# Mutational analysis of a minibinder against the lipoprotein Blc

The target was the outer membrane lipoprotein Blc, a bacterial lipocalin.

Target sequence: MRAALLGALLLLAGCAGAPPADAPRTVPAVELGRYLGTWYEIARLPNRFQDGGGRACEAVTATYSPRDDGGIGVLNRCDDAGQTREAAGRAYSVPGSGDARLRVSFFWPFYGDYWVIGLDPGYRWAVVGAPDRRYLWVLARERRLAPAEWSRAIAIARSEGFAVERLRLTRQPD

Starting 64-residue minibinder: DFEFDPDMEAEDLTDEDILDMFQFYFSIEDNMSTDLSEEELVKLFREHPEEMLESFKSFMKAIS

The two are predicted to dock like this:
């Protein structure tokens, strides 16, 4: 694909494609096998996909699974005013990133960045963001995140320059 | 104002229809950007018409 030469991935405006010098840092590595499965969204920065067009996603989950092609299957679900919405996508890991930077697509072949900014040593919670800091999610293996763990996740996001004061808490009904 | 027909066929889409589809997608997924010109976007679609249309239909189902 000609758009995918160097340009599509990098949007190839000369120096584009390399993260800005002040981009957030990721964790050094992610064991993808331990990262697979279902995550509950605890909080997010509002975004047009989840919060635009009259949508208001709650009870949000993200499920990651292996694909036959060696990539990662993505299934996002939410409850929007009593209606279940699902988005199926695919992801791959950026080589050399320790699997801490993924690229995710819900409309092939357009990908967005998924950077693991923070990760609990026991894989009980994760902080995921975009390099331009316009997107941020706090994920957990349980529907609730203990206050101490929440404080750790928020401290990481704040230290990496994310606007944590704009985080929206996601309802996770029992 | 984008009008989506879940039964649309790739062979029936004009270049303008294809560009409206992309414009709508990028208005929702605003963390995406592209250096591709309109001509290059149409060419990309025409190179993969069924796959891209099916992927777009799946996206539209997620937000409908």
């Amino acid at each position: 694909m000609r758009a995918a030469l160097l340009g599509a991935l990098l949007l190839l405006a000369g120096c584009a494609g390399a993260p800005p010098a002040d981009a957030p840092r990721t964790v050094p590595a992610v064991e993808l096998g331990r990262y697979l499965g279902t995550w509950y969204e605890i909080a997010r920065l509002p975004n047009r996909f989840q919060d635009g067009g009259g949508r208001a996603c709650e009870a949000v989950t993200a499920t990651y699974s292996p694909r036959d092609d060696g990539g990662i299957g993505v299934l996002n679900r939410c409850d929007d005013a009593g209606q279940t919405r699902e988005a199926a996508g695919r992801a791959y890991s950026v080589p050399g990133s320790g699997d801490a930077r993924l690229r995710v697509s819900f409309f092939w072949p357009f990908y967005g960045d998924y950077w693991v900014i923070g990760l609990d040593p026991g894989y009980r919670w994760a902080v995921v963001g975009a390099p331009d800091r316009r997107y941020l999610w706090v994920l957990a293996r349980e529907r609730r995140l203990a206050p101490a763990e929440w404080s750790r996740a928020i401290a990481i996001a704040r230290s990496e320059g994310f606007a944590v004061e704009r985080l929206r808490l996601t309802r996770q009904p029992d | 104002d984008f009008e989506f027909d879940p039964d649309m066929e790739a062979e029936d889409l004009t270049d303008e229809d294809i560009l409206d589809m992309f414009q709508f997608y990028f208005s929702i997924e605003d963390n995406m950007s592209t250096d591709l010109s309109e001509e290059e976007l149409v060419k990309l679609f025409r190179e993969h018409p069924e796959e891209m249309l099916e992927s777009f239909k799946s996206f539209m189902k997620a937000i409908s």

The site on Blc centred on an aromatic-rich loop running from F106 to Y111, together with the helical residues R48 and F49 and further contacts including R55, R85, R134 and Y135. All structures and binding effects described here were computed rather than measured.

Each mutant was made from, and compared with, the best design so far, termed the parent sequence. Residues belong to the binder unless assigned to Blc or the target.

## Y25N+D30A+A62E

Y25N+D30A+A62E was predicted to be severely damaging. Y25 had rested against Blc F107 and F110, D30 had formed salt bridges with Blc R48 and R134, and A62 had touched Blc A87. The mutant could not be placed reliably, plausibly because an aromatic ring and a complementary charge were removed together.

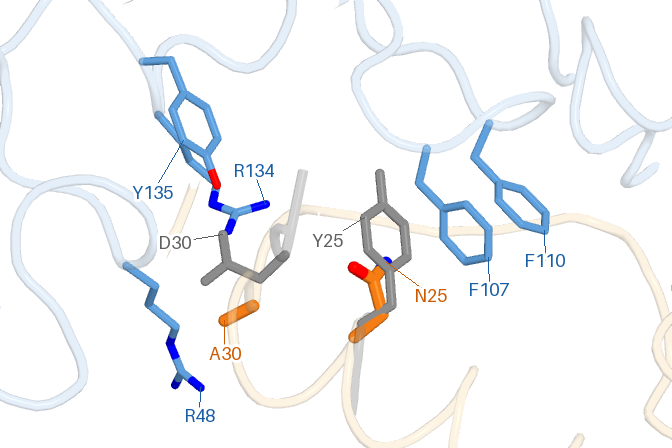
D30A and Y25N overlaid on the parent pose near target R48, F107, F110, R134 and Y135, with old side chains gray, new ones orange and target residues blue. These views use one predicted model apiece and draw its polar contacts as dashes; the text goes by what most predictions agree on, which may be fewer bonds.

## Y25L+D30Y+I63Y

Computed binding fell steeply with Y25L+D30Y+I63Y, and no dependable pose emerged. Leucine kept position 25 hydrophobic, but tyrosine could not reproduce the D30 salt bridges and may have been too bulky where I63 had met Blc F49 and R55.

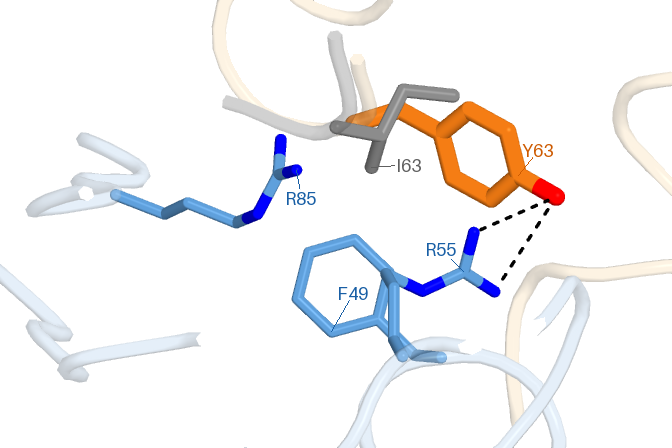
I63Y with target F49, R55 and R85.

## D30P+L44F+S58N

D30P+L44F+S58N was far inferior by the score. Proline removed the D30 charge and restricted the loop backbone, while phenylalanine enlarged a residue lying against Blc F110. S58 had made no steady contact. With the new pose uncertain, loss of D30 was again a plausible but unisolated cause.

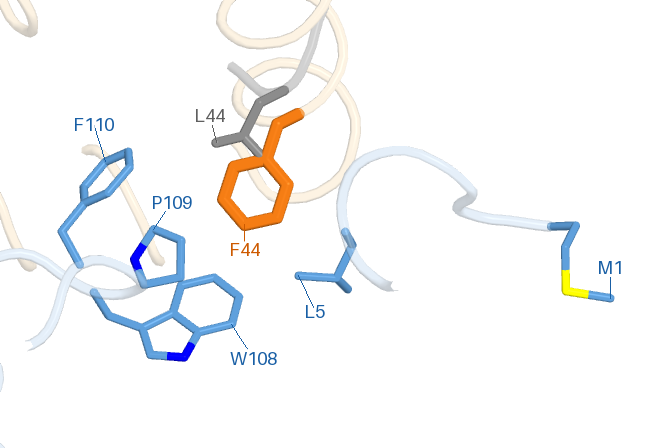
L44F with target W108, P109 and F110.

## I28L+S55D

By the model, I28L+S55D was much less likely to bind. I28 had contacted Blc F49, and S55 had touched Blc F107 and hydrogen-bonded to the target W108 backbone. Altered branching or a short carboxylate beside that loop may have fitted poorly, but no reliable structure showed which.

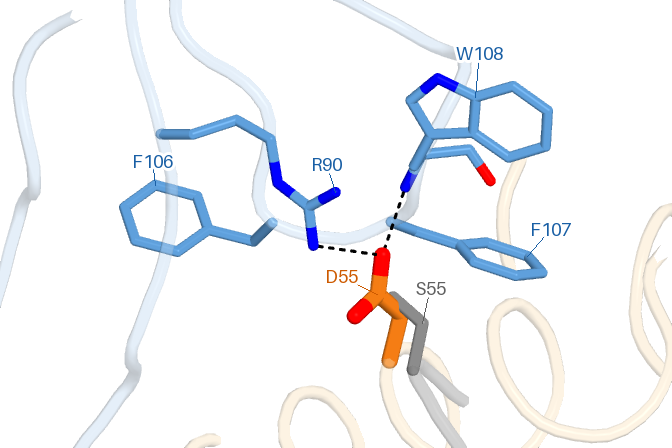
S55D with target R90, F106, F107 and W108.

## N31L+I63N

N31L+I63N lowered computed binding. N31 had packed against Blc Y135 and bonded to it through its backbone, whereas L31 only grazed Blc R134. Polar N63 lost the isoleucine's contacts with Blc F49, R55 and R85. The pose shifted, and new packing of F59 on Blc F107 apparently did not compensate.

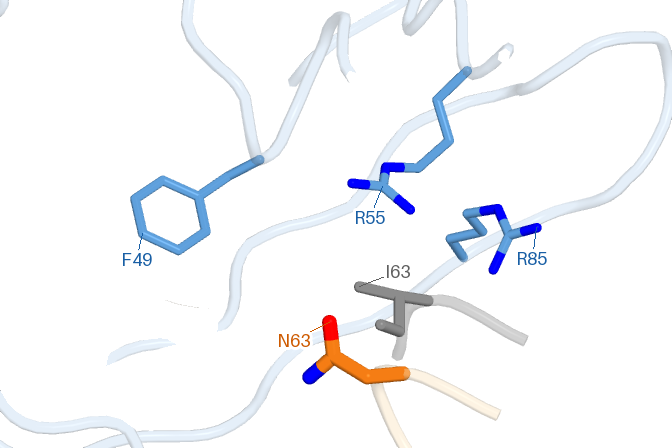
I63N with target F49, R55 and R85.

## F26V+S55P+I63D

F26V+S55P+I63D was inferior by the score, with no trustworthy pose. Valine shortened the side chain facing Blc F110, aspartate replaced a hydrophobic contact with Blc F49, and proline may have distorted helix 3.

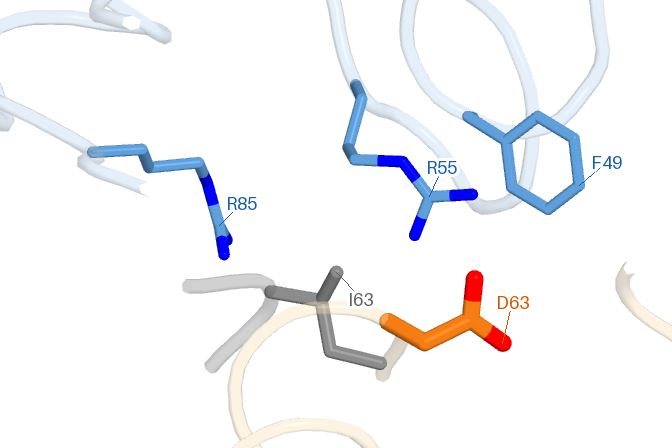
I63D with target F49, R55 and R85.

## L36I+L44F+E51R

A large drop in computed binding followed L36I+L44F+E51R. L36 had lacked a steady partner, whereas L44 and E51 had met Blc F110 and W108, respectively. Added bulk or charge reversal could have disturbed this region, although the mutant's placement was unresolved.

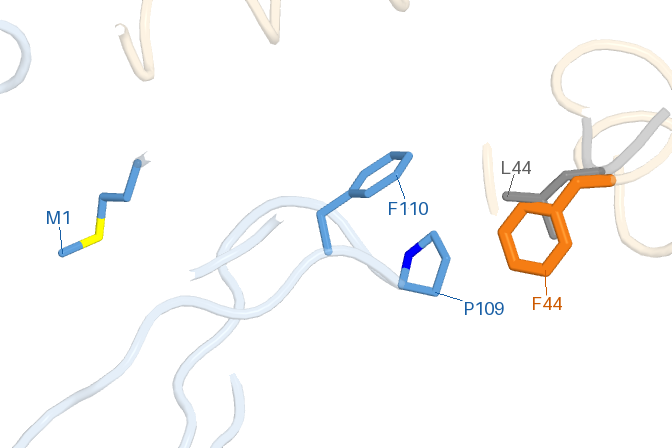
L44F with target M1, P109 and F110.

## L41I+L44I+F59E

L41I+L44I+F59E was predicted to be strongly damaging and gave no convincing complex. Both helix 2 leucines had contacted Blc F110, and β-branching may have altered their fit. F59E also substituted a charge for the ring that had lain against Blc F49.

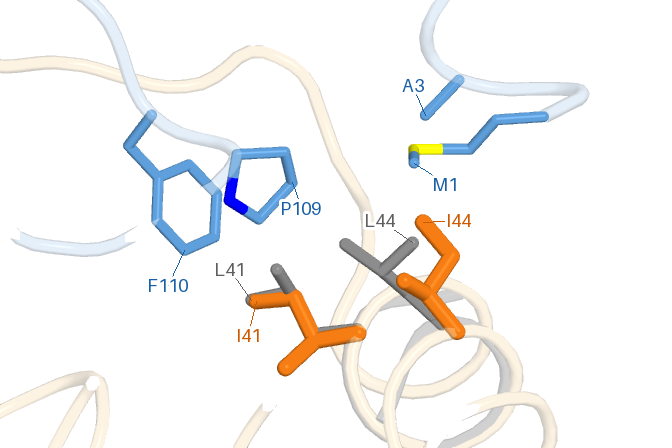
L41I and L44I overlaid on the parent pose near target P109 and F110.

## M21E+Y25F

The model rated M21E+Y25F far less likely to bind. M21 had brushed Blc F107, so glutamate may have brought charge into a hydrophobic region. Y25F removed only a hydroxyl with no identified bond to the target, but without a reliable pose its contribution could not be excluded.

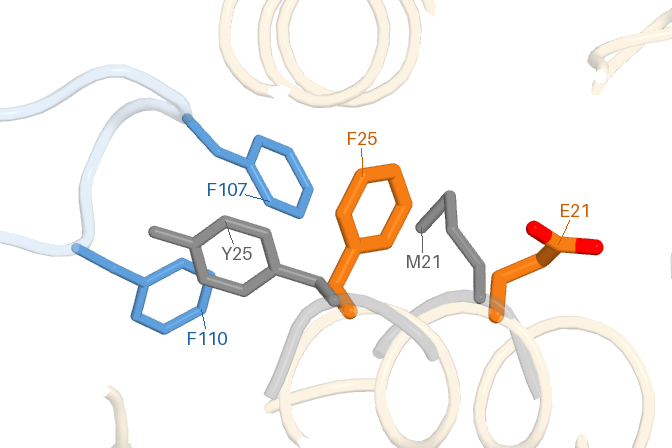
M21E and Y25F overlaid on the parent pose near target F107 and F110.

## F22H+S55A+I63V

With F22H+S55A+I63V, computed binding went down sharply and the pose became uncertain. A more polar ring replaced the one facing Blc F107 and F110, the hydroxyl bonded to Blc W108 disappeared, and position 63 shrank. Any of these could have contributed.

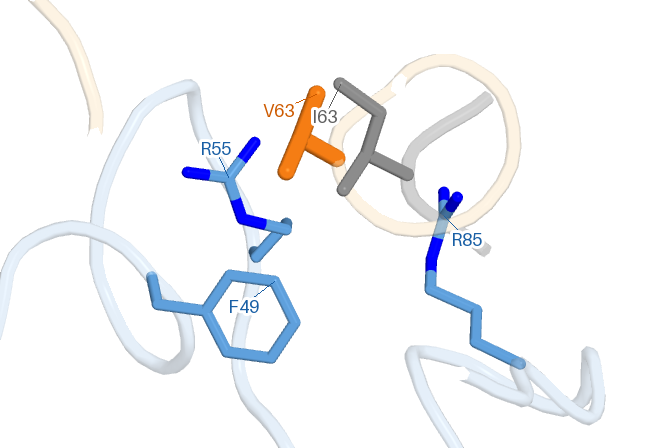
I63V with target F49, R55 and R85.

## M21K+F22Y

M21K+F22Y scored as markedly inferior and could not be positioned with confidence. Both mutations added polarity where helix 1 had faced Blc F107, suggesting that this surface favored nonpolar partners.

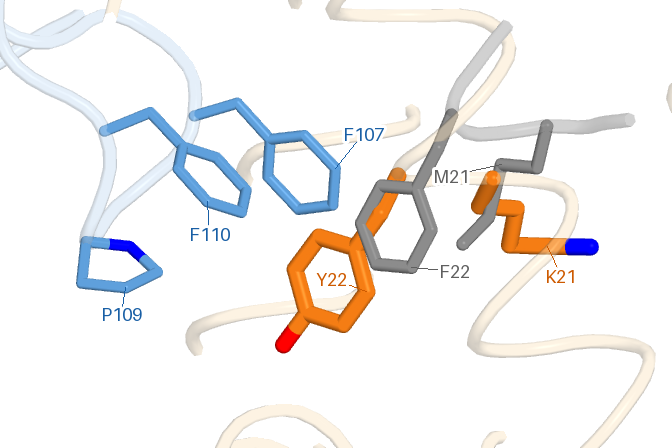
M21K and F22Y with target F107, P109 and F110.

## M21F+S27A

The prediction for M21F+S27A was severe damage, without a dependable pose. M21 had made only marginal contact, and S27 had bonded to Blc R48 through its backbone, which alanine retains. The contacts did not explain this result.

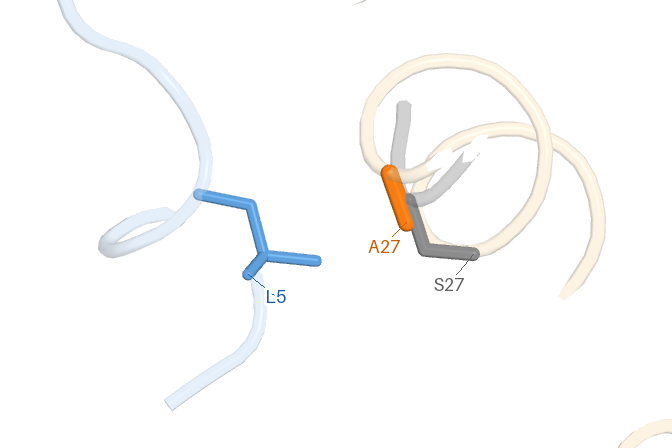
S27A with target L5.

## E29F+T34G+L44I

E29F+T34G+L44I was predicted to be tolerated, scoring about level with the parent sequence, which was retained. F29 packed against Blc F49, which E29 had only skimmed. Conversely, G34 lost a faint contact, I44 gave up packing on Blc F110, and D30 lost hydrogen bonds to Blc R134 and Y135. Gains and losses may have cancelled.

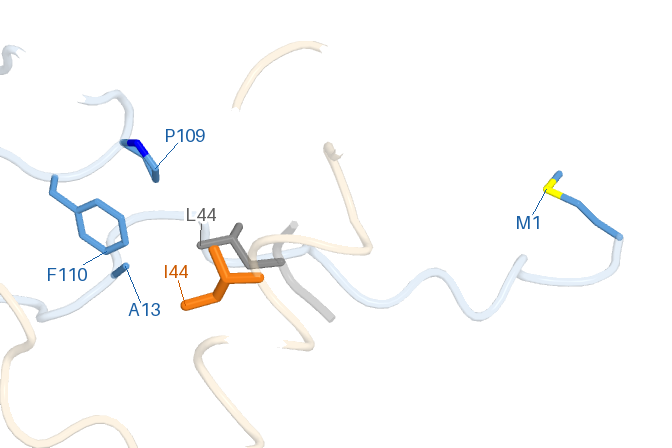
L44I with target P109 and F110.

## F26E+I28F

F26E+I28F was predicted to be highly advantageous and became the parent sequence. At the end of helix 1, F28 engaged Blc R48 as well as F49, the isoleucine's only partner, while E26 still lay against Blc F110. An aromatic ring can stack with both arginine and phenylalanine, which may explain the gain, although neither mutation was tested alone.

In the shifted pose, E29 reached Blc F49, M32 met Blc F106, and S33 formed a backbone-to-backbone hydrogen bond with Blc Y111. Losses included the D30 salt bridge to Blc R48 and the N31 bond to Blc Y135.

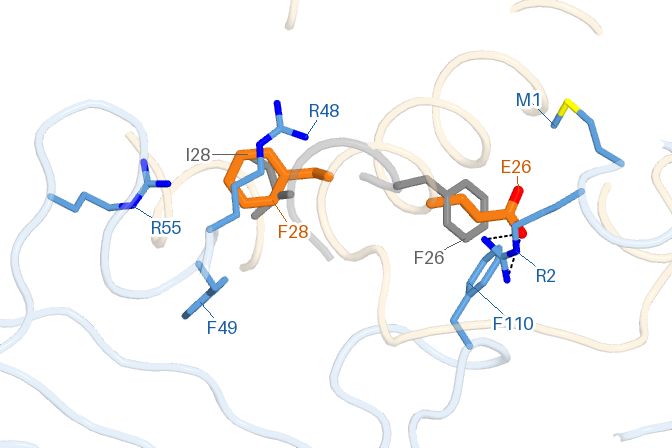
F26E and I28F with target R48, F49, R55 and F110.

## F22I+S27E+N31Q

Relative to the new parent sequence, F22I+S27E+N31Q was less likely to bind, by the model. F22 had spanned Blc F107 and F110, but I22 scarcely reached the latter. E27 lost the backbone bond to Blc R48, and T34 released Blc P109. Because Q31 still contacted Blc Y135, those losses seemed the likelier causes.

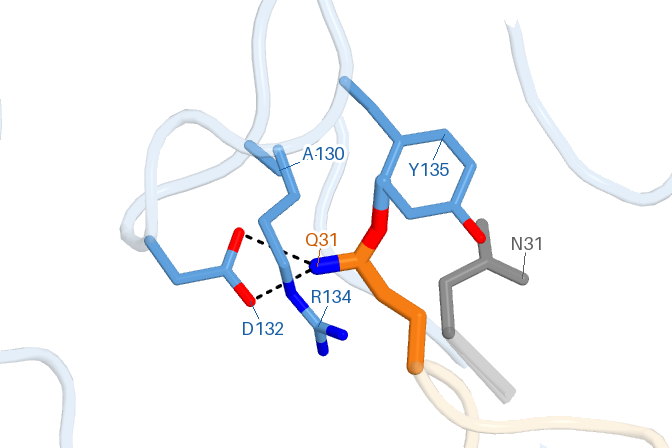
N31Q with target R134 and Y135.

## E26F+E29M+L44Y

E26F+E29M+L44Y greatly reduced computed binding and left no reliable pose. E26 had contacted Blc F110, and E29 Blc F49. Tyrosine may have crowded Blc W108 and P109, where L44 had sat, so the decline could not be assigned specifically to restoring F26.

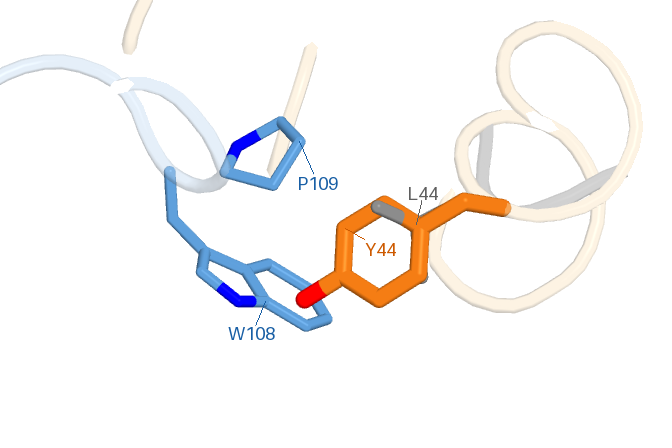
L44Y overlaid on the parent pose near target W108 and P109.

## Q23W+E26G+D35Y

By the score, Q23W+E26G+D35Y was far inferior. W23 found no steady partner, while Y35 gained one in Blc C15. G26 nearly lost contact with Blc F110, and L41 no longer packed there. Glycine may have both thinned this interface and destabilized helix 1.

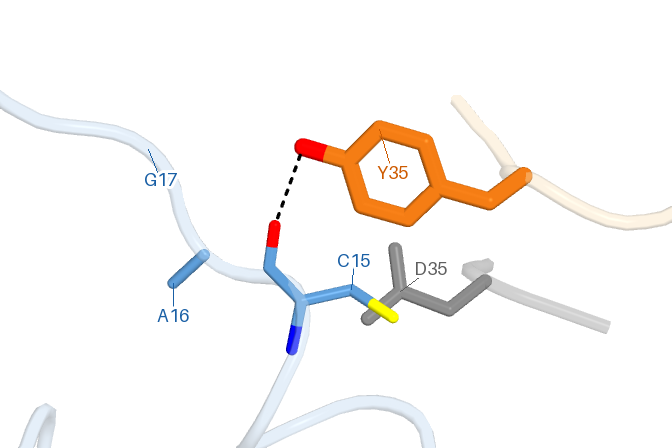
D35Y with target C15, A16 and G17.

## S33T+S55E+S58N

Computed binding went up with S33T+S55E+S58N, and all three mutations were carried forward. E55 gained a salt bridge with Blc R90, stayed against Blc F107, and hydrogen-bonded to the target backbone at W108 instead of F106. T33 preserved the bond to Blc Y111, and position 58 still lacked steady contact. The salt bridge was the likeliest source of the gain. Glutamate reaches farther than the aspartate tried earlier, although that mutant differed elsewhere too.

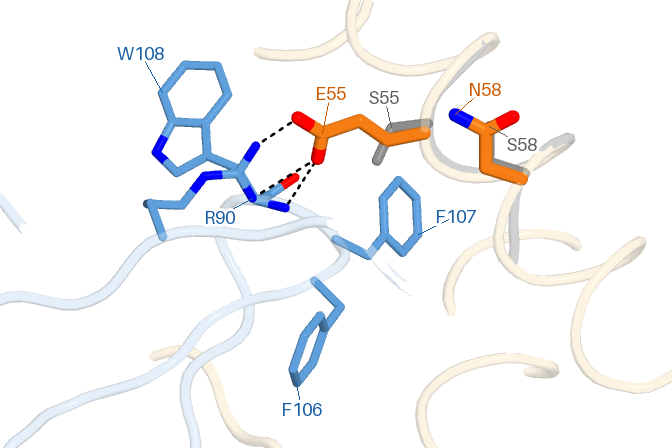
S55E and S58N with target R90, F106, F107 and W108.

## Final design: F26E+I28F+S33T+S55E+S58N

The best design was far superior to the starting sequence by the score, and its interface was predicted with confidence.

Final sequence: DFEFDPDMEAEDLTDEDILDMFQFYESFEDNMTTDLSEEELVKLFREHPEEMLEEFKNFMKAIS

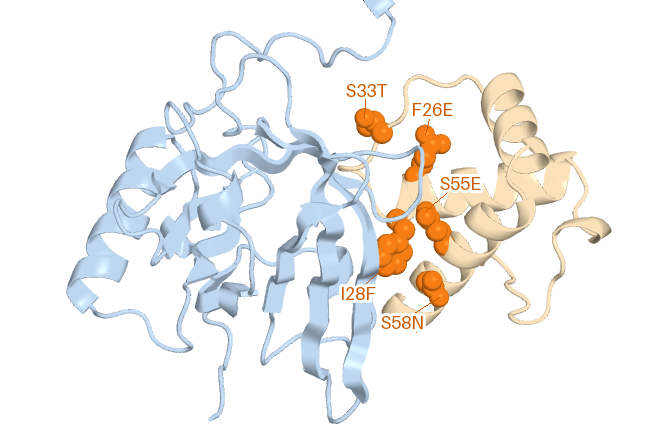
The final complex, with the target pale blue, the binder pale orange and side chains differing from the start as orange spheres.

The predictions favored a largely hydrophobic surface around the target's F107–F110 segment, supplied by M21, F22, Y25, L41, L44, M52 and F56. Against Blc F49, they favored aromatic F28 and F59 with aliphatic I63. Acidic D30 and E55 complemented Blc R134 and R90, respectively, while the backbone at position 33 paired with Blc Y111. Position 26 accepted glutamate alongside F28.

Mutants fared poorly in the model when they added polarity at 21, replaced F22, Y25, D30 or I63, put aromatics at 44 or charge at 59, or introduced proline or glycine into a contacting helix. These are changes to avoid provisionally, since each was tested only in combination.